# Tuning an antibody Fv against a FeoA-like protein

The target is a ferrous iron transporter FeoA-like domain-containing protein from Clostridia.

Target sequence: MQALSTAAPGKVYTIKWMFGLPEVLDIIRNCQIEEGSEIRVFEKFNGGLIIGNKHKRIAISDDAAARIQV

Starting Fv, numbered sequentially along each chain: VH: EVQLVESGGGLVKPGGSLRLSCAASGFNSKIGESHWVRQTPEKRLEWVATIDPDEDETYFPDSVKGRFTISRDNAKNSLYLQMNSLRAEDTAVYYCAREWYFLNLPNFEREQVWGQGTTVTVSS VL: DIVMTQTPLSLSVTPGQPASISCKSSQRLQRKRHTTNLNWYLQKPGQSPQLLIYYAKYRASGVPDRFSGSGSGTDFTLKISRVEAEDVGVYYCMQDFTDPYTFGGGTKVEIK

Predicted starting complex, target first:
């Protein structure tokens, strides 16, 4: 288990859990990023990473990624 | 700065075909869903096609299903709408749109970019 | 298909006065533990539509805080606290809860 912020580009991870404010988590789930789902890391950039699944692609900051365990 | 430019509109007879293109510039390959939206002469907006970023899953309303196909060429950063069996009610300005999401706590951003549109006229 | 019904069809507003636009959907636009998939667009004269409010209440980037969205279930409202000349155009609600995505019929806002 590791924070998403430490994930490697080109790899697929399963989201184990996320923490944060309920409203923020509801938004993230609305992008089909939720506990038990798979996401792919497409690239890392300075300060964040690009993740996604079949349906959505999201740029996520390191701080936000640190709150998601994979 | 992201810009989208539609092309390929024109006058076509009922039953004809037309292929619209949407070229993106100033844009990285970080795109999520891509869409075609049309605006009728009566100013109604209709979402007519969506394609997912990775799996080429596509979505269409019944009004165009079976007649329209959406596709993407990621190497050319381009989106396409193939329109077949055109009808007078397909007359509209056709916009392409792309969207992406950015999560930087405490903020979440949903961004959309729209082109300026290309006009399709279907008439005898 | 989800039907989106907007009222009023048009609105004539004195600059500086508030405006309110209603949107009703034919079914609920929210799953449990998810946001509400109701969006608002503004199309200014001669321009393409632009996203104004998403998920019922969040302002898109660059949208002034005089715009606010509210509502839940099937009833949604867009409010402009003080209408300015640049706010003229046609406002559309739109659902992206289920395919096909659908728009309301639009509400034209004019300055009088």
């Amino acid at each position: 288990m590791q924070a998403l912020s430490t994930a490697a580009p080109g790899k697929v991870y399963t989201i184990k859990w996320m923490f944060g404010l309920p409203e923020v988590l509801d938004i993230i789930r609305n992008c089909q990023i939720e506990e038990g789902s798979e996401i792919r890391v497409f690239e890392k950039f300075n300060g964040g990473l690009i993740i996604g699944n079949k349906h959505k692609r999201i740029a996520i900051s390191d701080d936000a990624a640190a709150r998601i365990q994979v | 700065e992201v810009q989208l430019v539609e092309s390929g509109g024109g006058l076509v007879k009922p039953g004809g075909s037309l292929r619209l293109s949407c070229a993106a510039s100033g844009f990285n390959s970080k795109i999520g869903e891509s869409h075609w939206v049309r605006q009728t002469p009566e100013k109604r907006l209709e979402w007519v096609a969506t394609i997912d970023p990775d799996e080429d899953e596509t979505y269409f309303p019944d009004s165009v299903k079976g007649r329209f196909t959406i596709s993407r060429d990621n190497a050319k950063n381009s989106l396409y709408l193939q329109m077949n069996s055109l009808r007078a009610e397909d007359t509209a300005v056709y916009y392409c749109a792309r969207e992406w999401y950015f999560l930087n706590l405490p903020n979440f951003e949903r961004e959309q970019v729209w082109g300026q549109g290309t006009t399709v006229t279907v008439s005898s | 298909d989800i039907v989106m019904t907007q009222t009023p069809l048009s609105l004539s507003v004195t600059p500086g006065q508030p405006a309110s636009i209603s949107c009703k959907s034919s079914q609920r636009l929210q799953r449990k533990r998810h946001t509400t998939n109701l969006n608002w667009y503004l199309q200014k004269p001669g321009q393409s539509p632009q996203l104004l409010i998403y998920y019922a209440k969040y302002r898109a980037s660059g949208v002034p805080d005089r715009f606010s969205g509210s509502g839940s279930g099937t009833d949604f409202t867009l409010k402009i606290s003080r209408v300015e000349a640049e706010d003229v155009g046609v406002y559309y609600c739109m659902q992206d809860f289920t395919d096909p995505y659908t728009f309301g019929g639009g509400t034209k806002v004019e300055i009088k």

All structures and binding outcomes here are computed predictions, not measurements.

## Variant 1: heavy E57D, light T35V and N37F

The predicted interface with heavy E57D plus light T35V and N37F is far worse than that of the starting design, which remains the current lead. Light T35 and N37 both hydrogen-bond to target N30, and neither nonpolar replacement can do so. Light H34 also loses its hold on target R29 and N30, so a disrupted polar network is a plausible cause. Heavy E57 has little contact to lose.

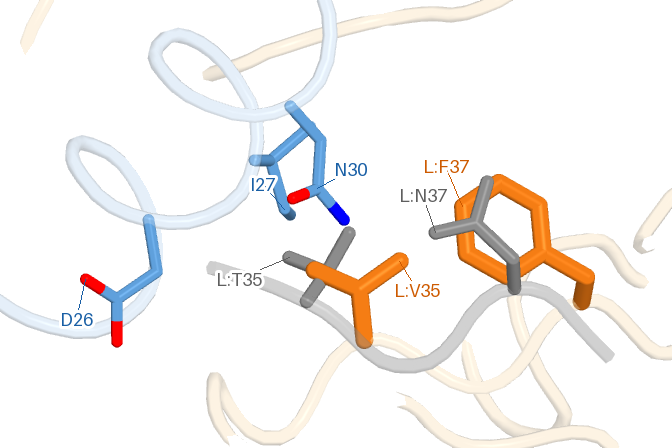
Light T35V and N37F, with old side chains in gray and new ones in orange, beside target D26, I27 and N30 in blue. Each close-up shows one of several predicted models, with close polar atoms joined by dashes; some don't hold up in repeat predictions, and the text doesn't count them.

## Variant 2: heavy D52G and F102N, light R33F

Combining heavy D52G and F102N with light R33F is predicted to be strongly unfavorable for binding. In the current lead, heavy D52 hydrogen-bonds to target H55, heavy F102 rests on target A59, and light R33 lies against target R29. The variant cannot be placed reliably on the target, so there are no new contacts to explain the drop.

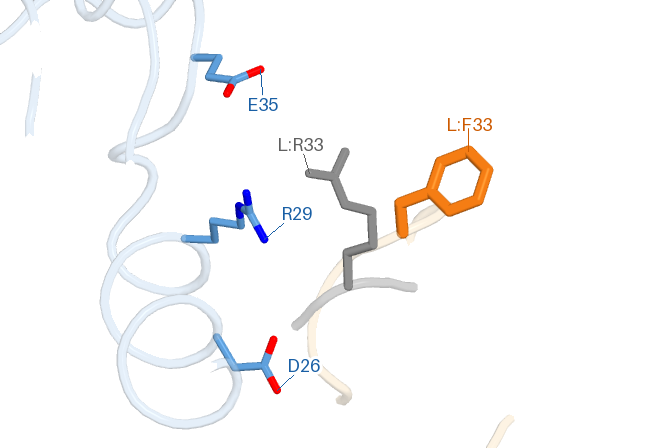
Light R33F with target D26, R29 and E35.

## Variant 3: heavy Y101F, light H34N and Y58Q

With heavy Y101F and light H34N and Y58Q, the Fv is expected to bind much more weakly than the current lead. Heavy F101 keeps the backbone hydrogen bond to target A59 but loses contact with C31. Light N34 gives up the histidine's contacts with target R29 and N30, while light Q58 trades packing against target I27 for a hydrogen bond to E23. The losses appear to outweigh the gains.

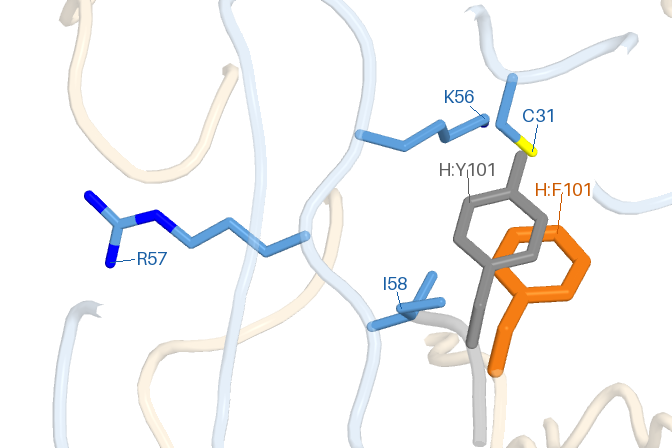
Heavy Y101F with target C31, K56, R57 and I58.

## Variant 4: heavy I31F and L105G, light T35V

Heavy I31F and L105G with light T35V give a far better modelled interface, and this variant becomes the current lead. In CDR-H3, heavy L105 leans on target A64 and R67. Glycine gives that up and makes a backbone hydrogen bond to target S61, which heavy N104 releases. Heavy F102 gains contact with target I60 and S61, and heavy F108 with target V24, suggesting that a more flexible loop settles better.

Light V35 sits against target D26, I27 and N30 without threonine's hydrogen bond, and heavy residue 31 still only grazes target R57. No single substitution can take the credit.

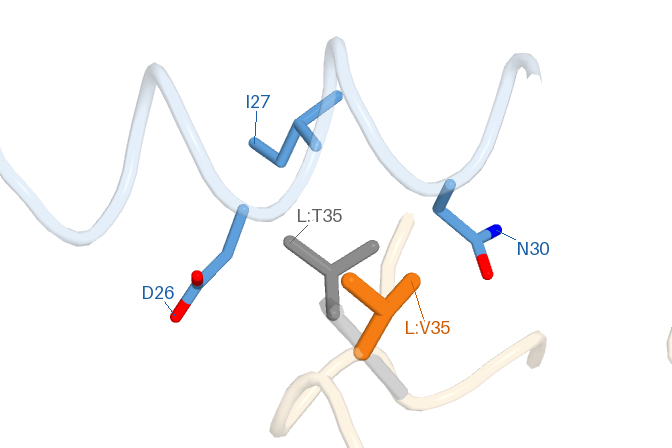
Light T35V with target D26, I27 and N30.

## Variant 5: heavy F108M, light R33Q and Y58R

Heavy F108M with light R33Q and Y58R is predicted to be neutral for binding, so the current lead stays. Methionine covers the same hydrophobic patch as phenylalanine, target V24, I27 and I28, and also reaches I58. Meanwhile, light Q33 loses a salt bridge to target E34, and light R58 loses a hydrogen bond to target E23. These changes may roughly cancel.

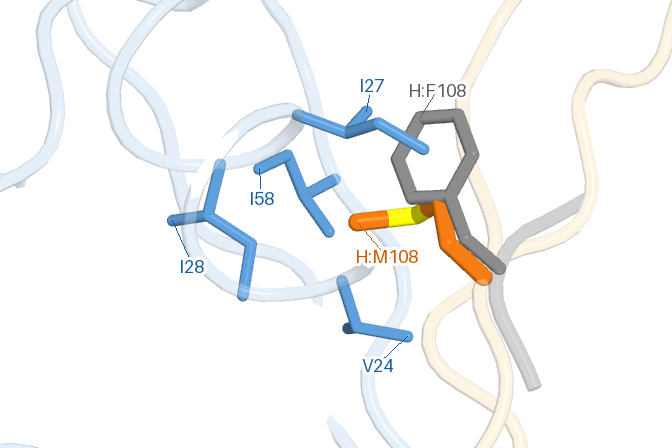
Heavy F108M with target V24, I27, I28 and I58.

## Variant 6: heavy F102I, light R33Y, H34R and D99Y

The variant carrying heavy F102I and light R33Y, H34R and D99Y is expected to bind more tightly, and all four substitutions pass into the current lead. In CDR-L1, light Y33 replaces the salt bridge to target E34 with a hydrogen bond and lies against both D26 and R29. Tyrosine may suit this spot because it offers a broad surface without putting a positive charge beside target R29.

Elsewhere, heavy E57 gains a salt bridge to target K54. Heavy I102 makes less contact than the phenylalanine, light R34 only brushes target D26, and light Y99 has no lasting contact. Their separate contributions are unresolved.

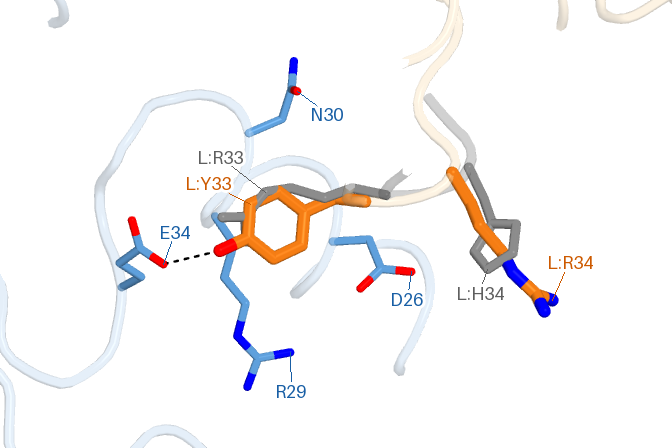
Light R33Y and H34R with target D26, R29, N30 and E34.

## Variant 7: heavy E33D, E57D and P106D

The computed interface for heavy E33D, E57D and P106D is about as good as that of the current lead, which is kept. The shorter heavy D33 loses the salt bridge to target K56 and hydrogen-bonds to H55 instead. Heavy D57 still pairs with target K54, and heavy D106 adds a salt bridge to target R67 and contact with L21. This looks like an even exchange of polar contacts.

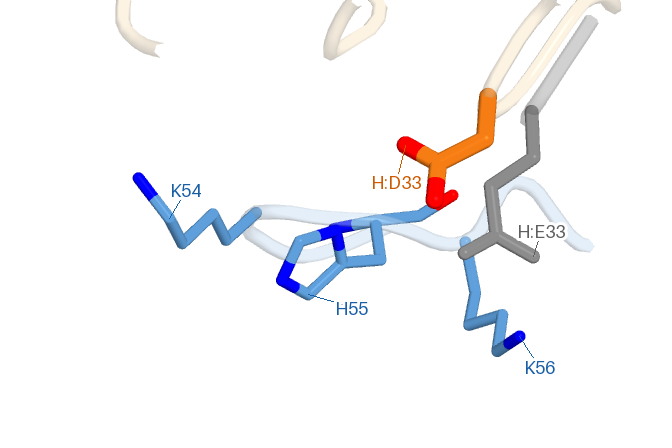
Heavy E33D with target K54, H55 and K56.

## Variant 8: heavy W100Y and I102V, light N37T

Heavy W100Y and I102V with light N37T are neutral for predicted binding and are not carried forward. Before and after, these positions only skim the target, near its R57, A59 and N30 respectively. Such marginal contact probably explains why modest changes are tolerated.

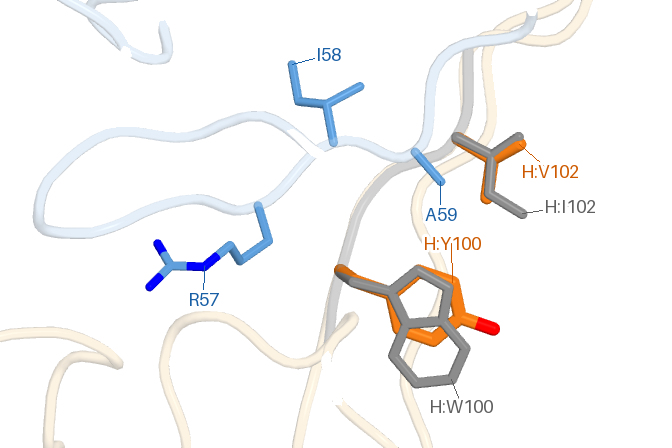
Heavy I102V and W100Y with target R57, I58 and A59.

## Variant 9: heavy S29F, E33W and G105Y

With heavy S29F, E33W and G105Y, predicted binding is much weaker than for the current lead. Each removes a polar link to the target: the hydrogen bond to E43, the salt bridge to K56 and the backbone hydrogen bond to S61, respectively. Heavy Y105 does reach target G20, V24, A64 and R67 and hydrogen-bonds to the L21 backbone, but the added contact apparently cannot compensate.

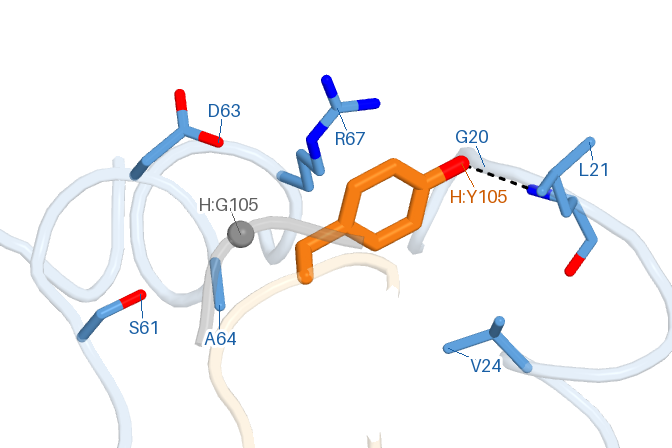
Heavy G105Y with target G20, L21, V24, S61, D63, A64 and R67.

## Variant 10: heavy K30R, D52R and P106D

The modelled interface with heavy K30R, D52R and P106D roughly equals that of the current lead, so nothing is adopted. Despite its reversed charge, heavy R52 still hydrogen-bonds to target H55, suggesting that an acid is not required here. Heavy D106 again pairs with target R67, perhaps offsetting the lost salt bridge between heavy E57 and target K54. Heavy residue 30 remains peripheral.

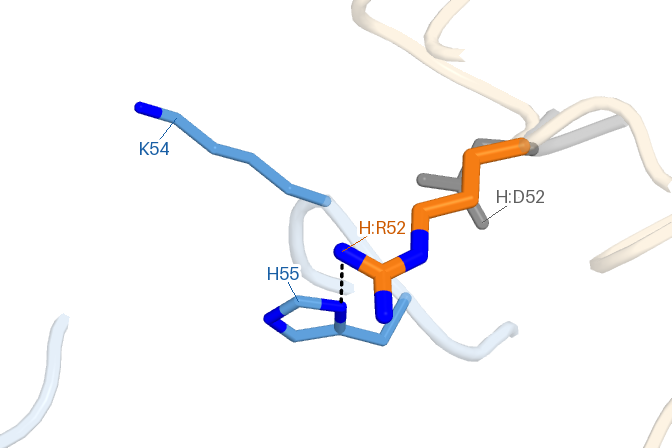
Heavy D52R with target K54 and H55.

## Variant 11: heavy L103F and F108L, light N37K

Heavy L103F and F108L with light N37K are predicted to be unfavorable for binding. Heavy F103 keeps its backbone bonds to target A59 and S61 and extends to V24 and I28, while heavy L108 loses target V24. The links from heavy G105 to target S61 and from heavy E57 to target K54 also disappear, and light residue 37 stays marginal. Redistributing bulk within CDR-H3 may disturb how the loop sits.

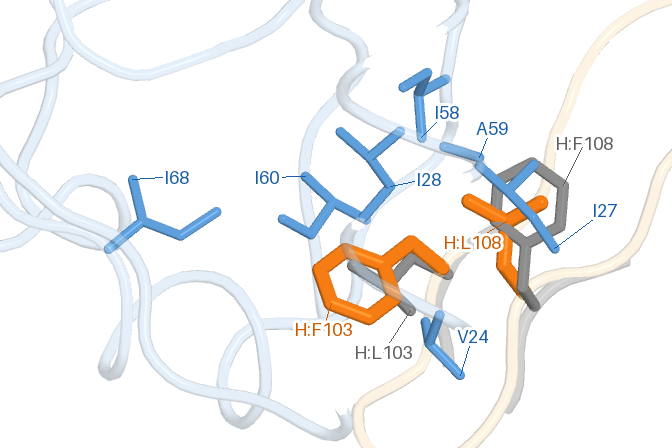
Heavy L103F and F108L with target V24, I27, I28, I58, A59, I60 and I68.

## Variant 12: heavy E33I, E57D and N104I

The Fv with heavy E33I, E57D and N104I is expected to bind far more weakly than the current lead. Heavy I33 still touches target K56 but cannot pair with its charge, and heavy D57 this time loses target K54. Heavy residue 104 only grazes target S61 either way. Losing both lysine salt bridges is a likely contributor, despite a new one between light R34 and target D26.

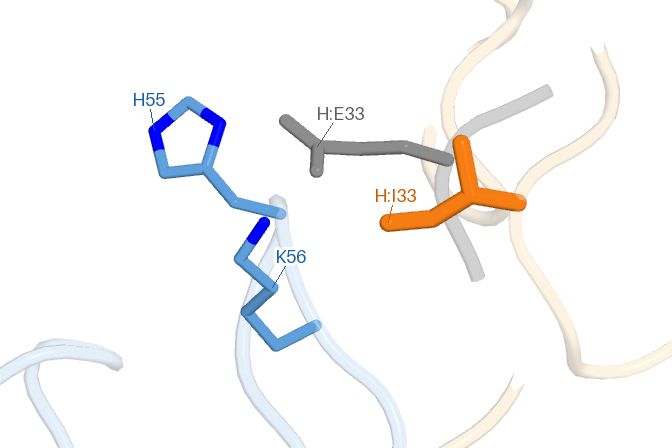
Heavy E33I with target H55 and K56.

## Variant 13: heavy Y101V, light R34E, Y55F and K57N

Heavy Y101V with light R34E, Y55F and K57N yields a far poorer predicted interface than the current lead. Heavy V101 holds on to target I58 and A59 but loses C31, K56 and the backbone bond to R57. Target E23 loses both its salt bridge to light K57 and its hydrogen bond to light Y58. Contacts at light positions 34 and 55 hardly change, so suspicion falls on the other two substitutions.

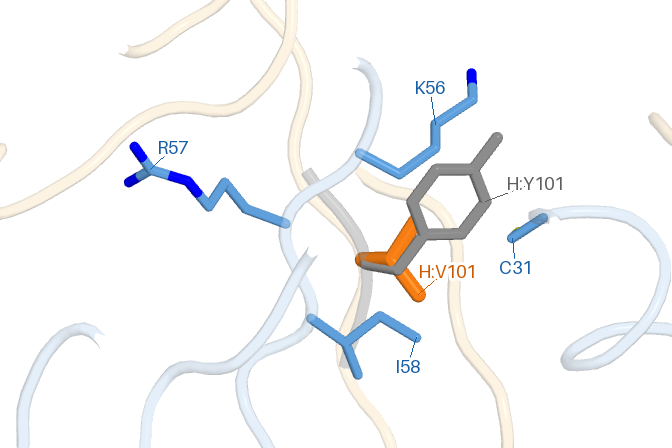
Heavy Y101V with target C31, K56, R57 and I58.

## Variant 14: heavy E33D, P53D and F108M

Together, heavy E33D, P53D and F108M are computed to be strongly unfavorable for binding. Heavy D33 keeps the salt bridge to target K56, but heavy M108 loses target V24. In CDR-H2, heavy D53 lacks proline's contacts with target K54 and H55, and heavy D52 also lets go of that histidine. Heavy E33D and F108M each appear in an earlier neutral variant, which points to heavy P53D without proving it responsible.

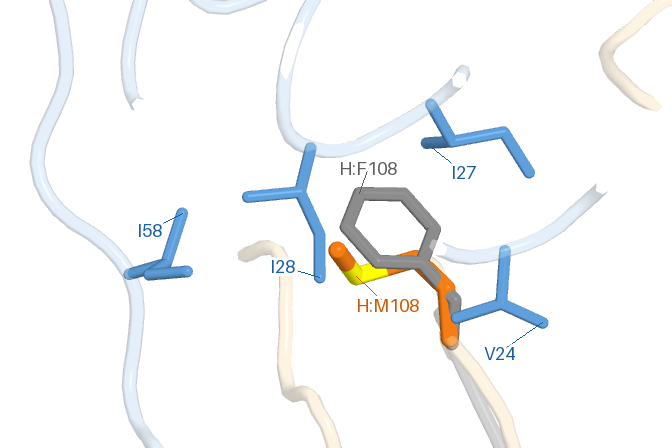
Heavy F108M with target V24, I27, I28 and I58.

## Variant 15: heavy K30R and G105F, light K57S

With heavy K30R and G105F plus light K57S, the variant is predicted to bind more weakly than the current lead. Heavy F105 leans on target A64 and R67, like the original leucine, and forfeits the backbone bond to S61. Light S57 drops the salt bridge to target E23. Either loss could matter, while heavy R30 stays at the fringe.

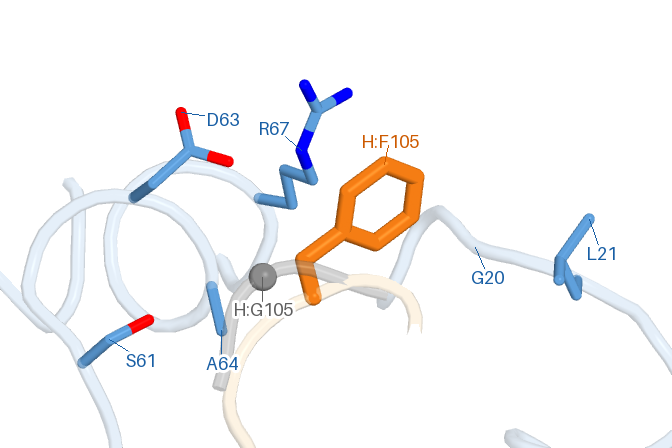
Heavy G105F with target G20, L21, S61, D63, A64 and R67.

## Variant 16: heavy E33W, D52G, E57D and E111Y

The computed interface for heavy E33W, D52G, E57D and E111Y is worse than that of the current lead. The first three loosen the hold on one target loop, removing the salt bridges to K54 and K56 and the hydrogen bond to H55. That combined loss probably explains the result, since heavy residue 111 makes no stable contact in either form.

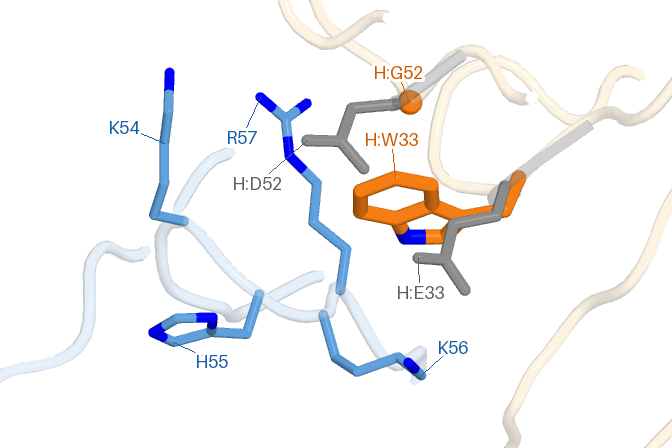
Heavy E33W and D52G with target K54, H55, K56 and R57, with the old binder overlaid on the new pose.

## Variant 17: heavy K30S, D52G, I102V and P106D

Heavy K30S, D52G, I102V and P106D are predicted to be neutral for binding, leaving the current lead in place. Heavy G52 loses the hydrogen bond to target H55, but heavy S30 settles against target R57, and heavy D106 again engages target L21 and R67. Heavy residue 102 stays marginal. The bond to target H55 seems dispensable, at least when other contacts are added.

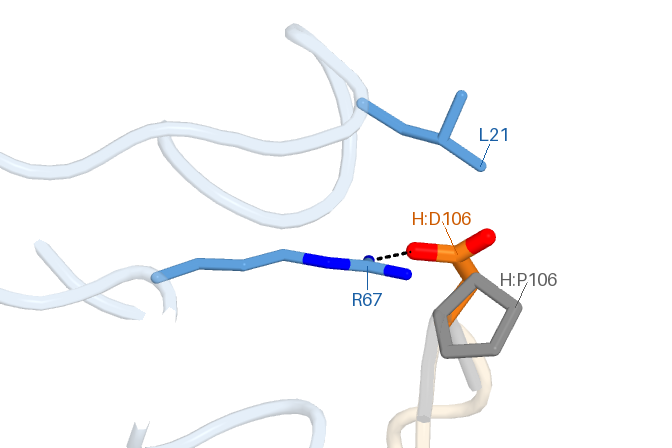
Heavy P106D with target L21 and R67.

## The final design

The best design is variant 6, with a confidently modelled interface and predicted binding far better than at the start. It carries heavy I31F, F102I and L105G, and light R33Y, H34R, T35V and D99Y.

Final sequence: VH: EVQLVESGGGLVKPGGSLRLSCAASGFNSKFGESHWVRQTPEKRLEWVATIDPDEDETYFPDSVKGRFTISRDNAKNSLYLQMNSLRAEDTAVYYCAREWYILNGPNFEREQVWGQGTTVTVSS VL: DIVMTQTPLSLSVTPGQPASISCKSSQRLQRKYRVTNLNWYLQKPGQSPQLLIYYAKYRASGVPDRFSGSGSGTDFTLKISRVEAEDVGVYYCMQDFTYPYTFGGGTKVEIK

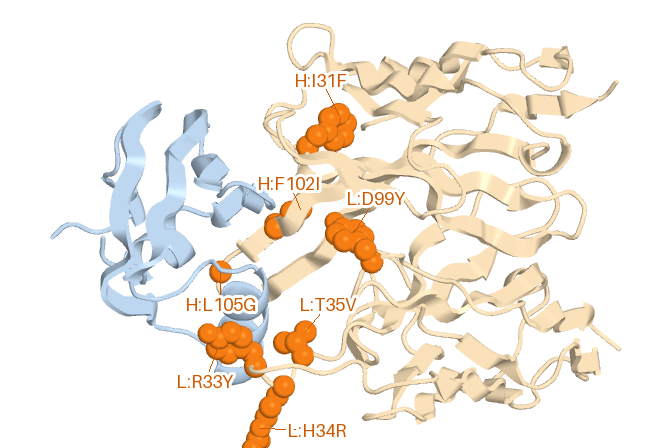
The final complex, with the target in pale blue, the binder in pale orange and side chains that differ from the start as orange spheres.

## What this target wants from a binder

Because substitutions always come in groups here, preferences at single positions are inferences. The predictions favor a CDR-H3 whose backbone hydrogen-bonds to the target strand at R57, A59 and S61, through heavy Y101, L103 and G105. They prefer tyrosine at 101, a medium-sized hydrophobic residue at 103 and glycine at 105. Heavy position 108 should cover target V24, I27 and I28 with phenylalanine or possibly methionine.

On the target's basic loop, the predictions favor an acid at heavy 33 near target K56, and proline at heavy 53 against target K54, H55 and R57. Heavy D54 keeps a salt bridge to target R57 in the final design, though it is never varied. The contacts of heavy D52 and E57 appear more negotiable. Along the target helix, the favored arrangement has light Y33 against target D26 and R29, light V35, Y55 and Y58 around target I27, and a positive light K57 paired with target E23.

The predictions argue against bulk at heavy 105, nonpolar residues at heavy 33, replacing heavy Y101 or P53, and removing the charge at light 57. They favor preserving the backbone pairing and the salt bridges around it over adding contact with larger side chains.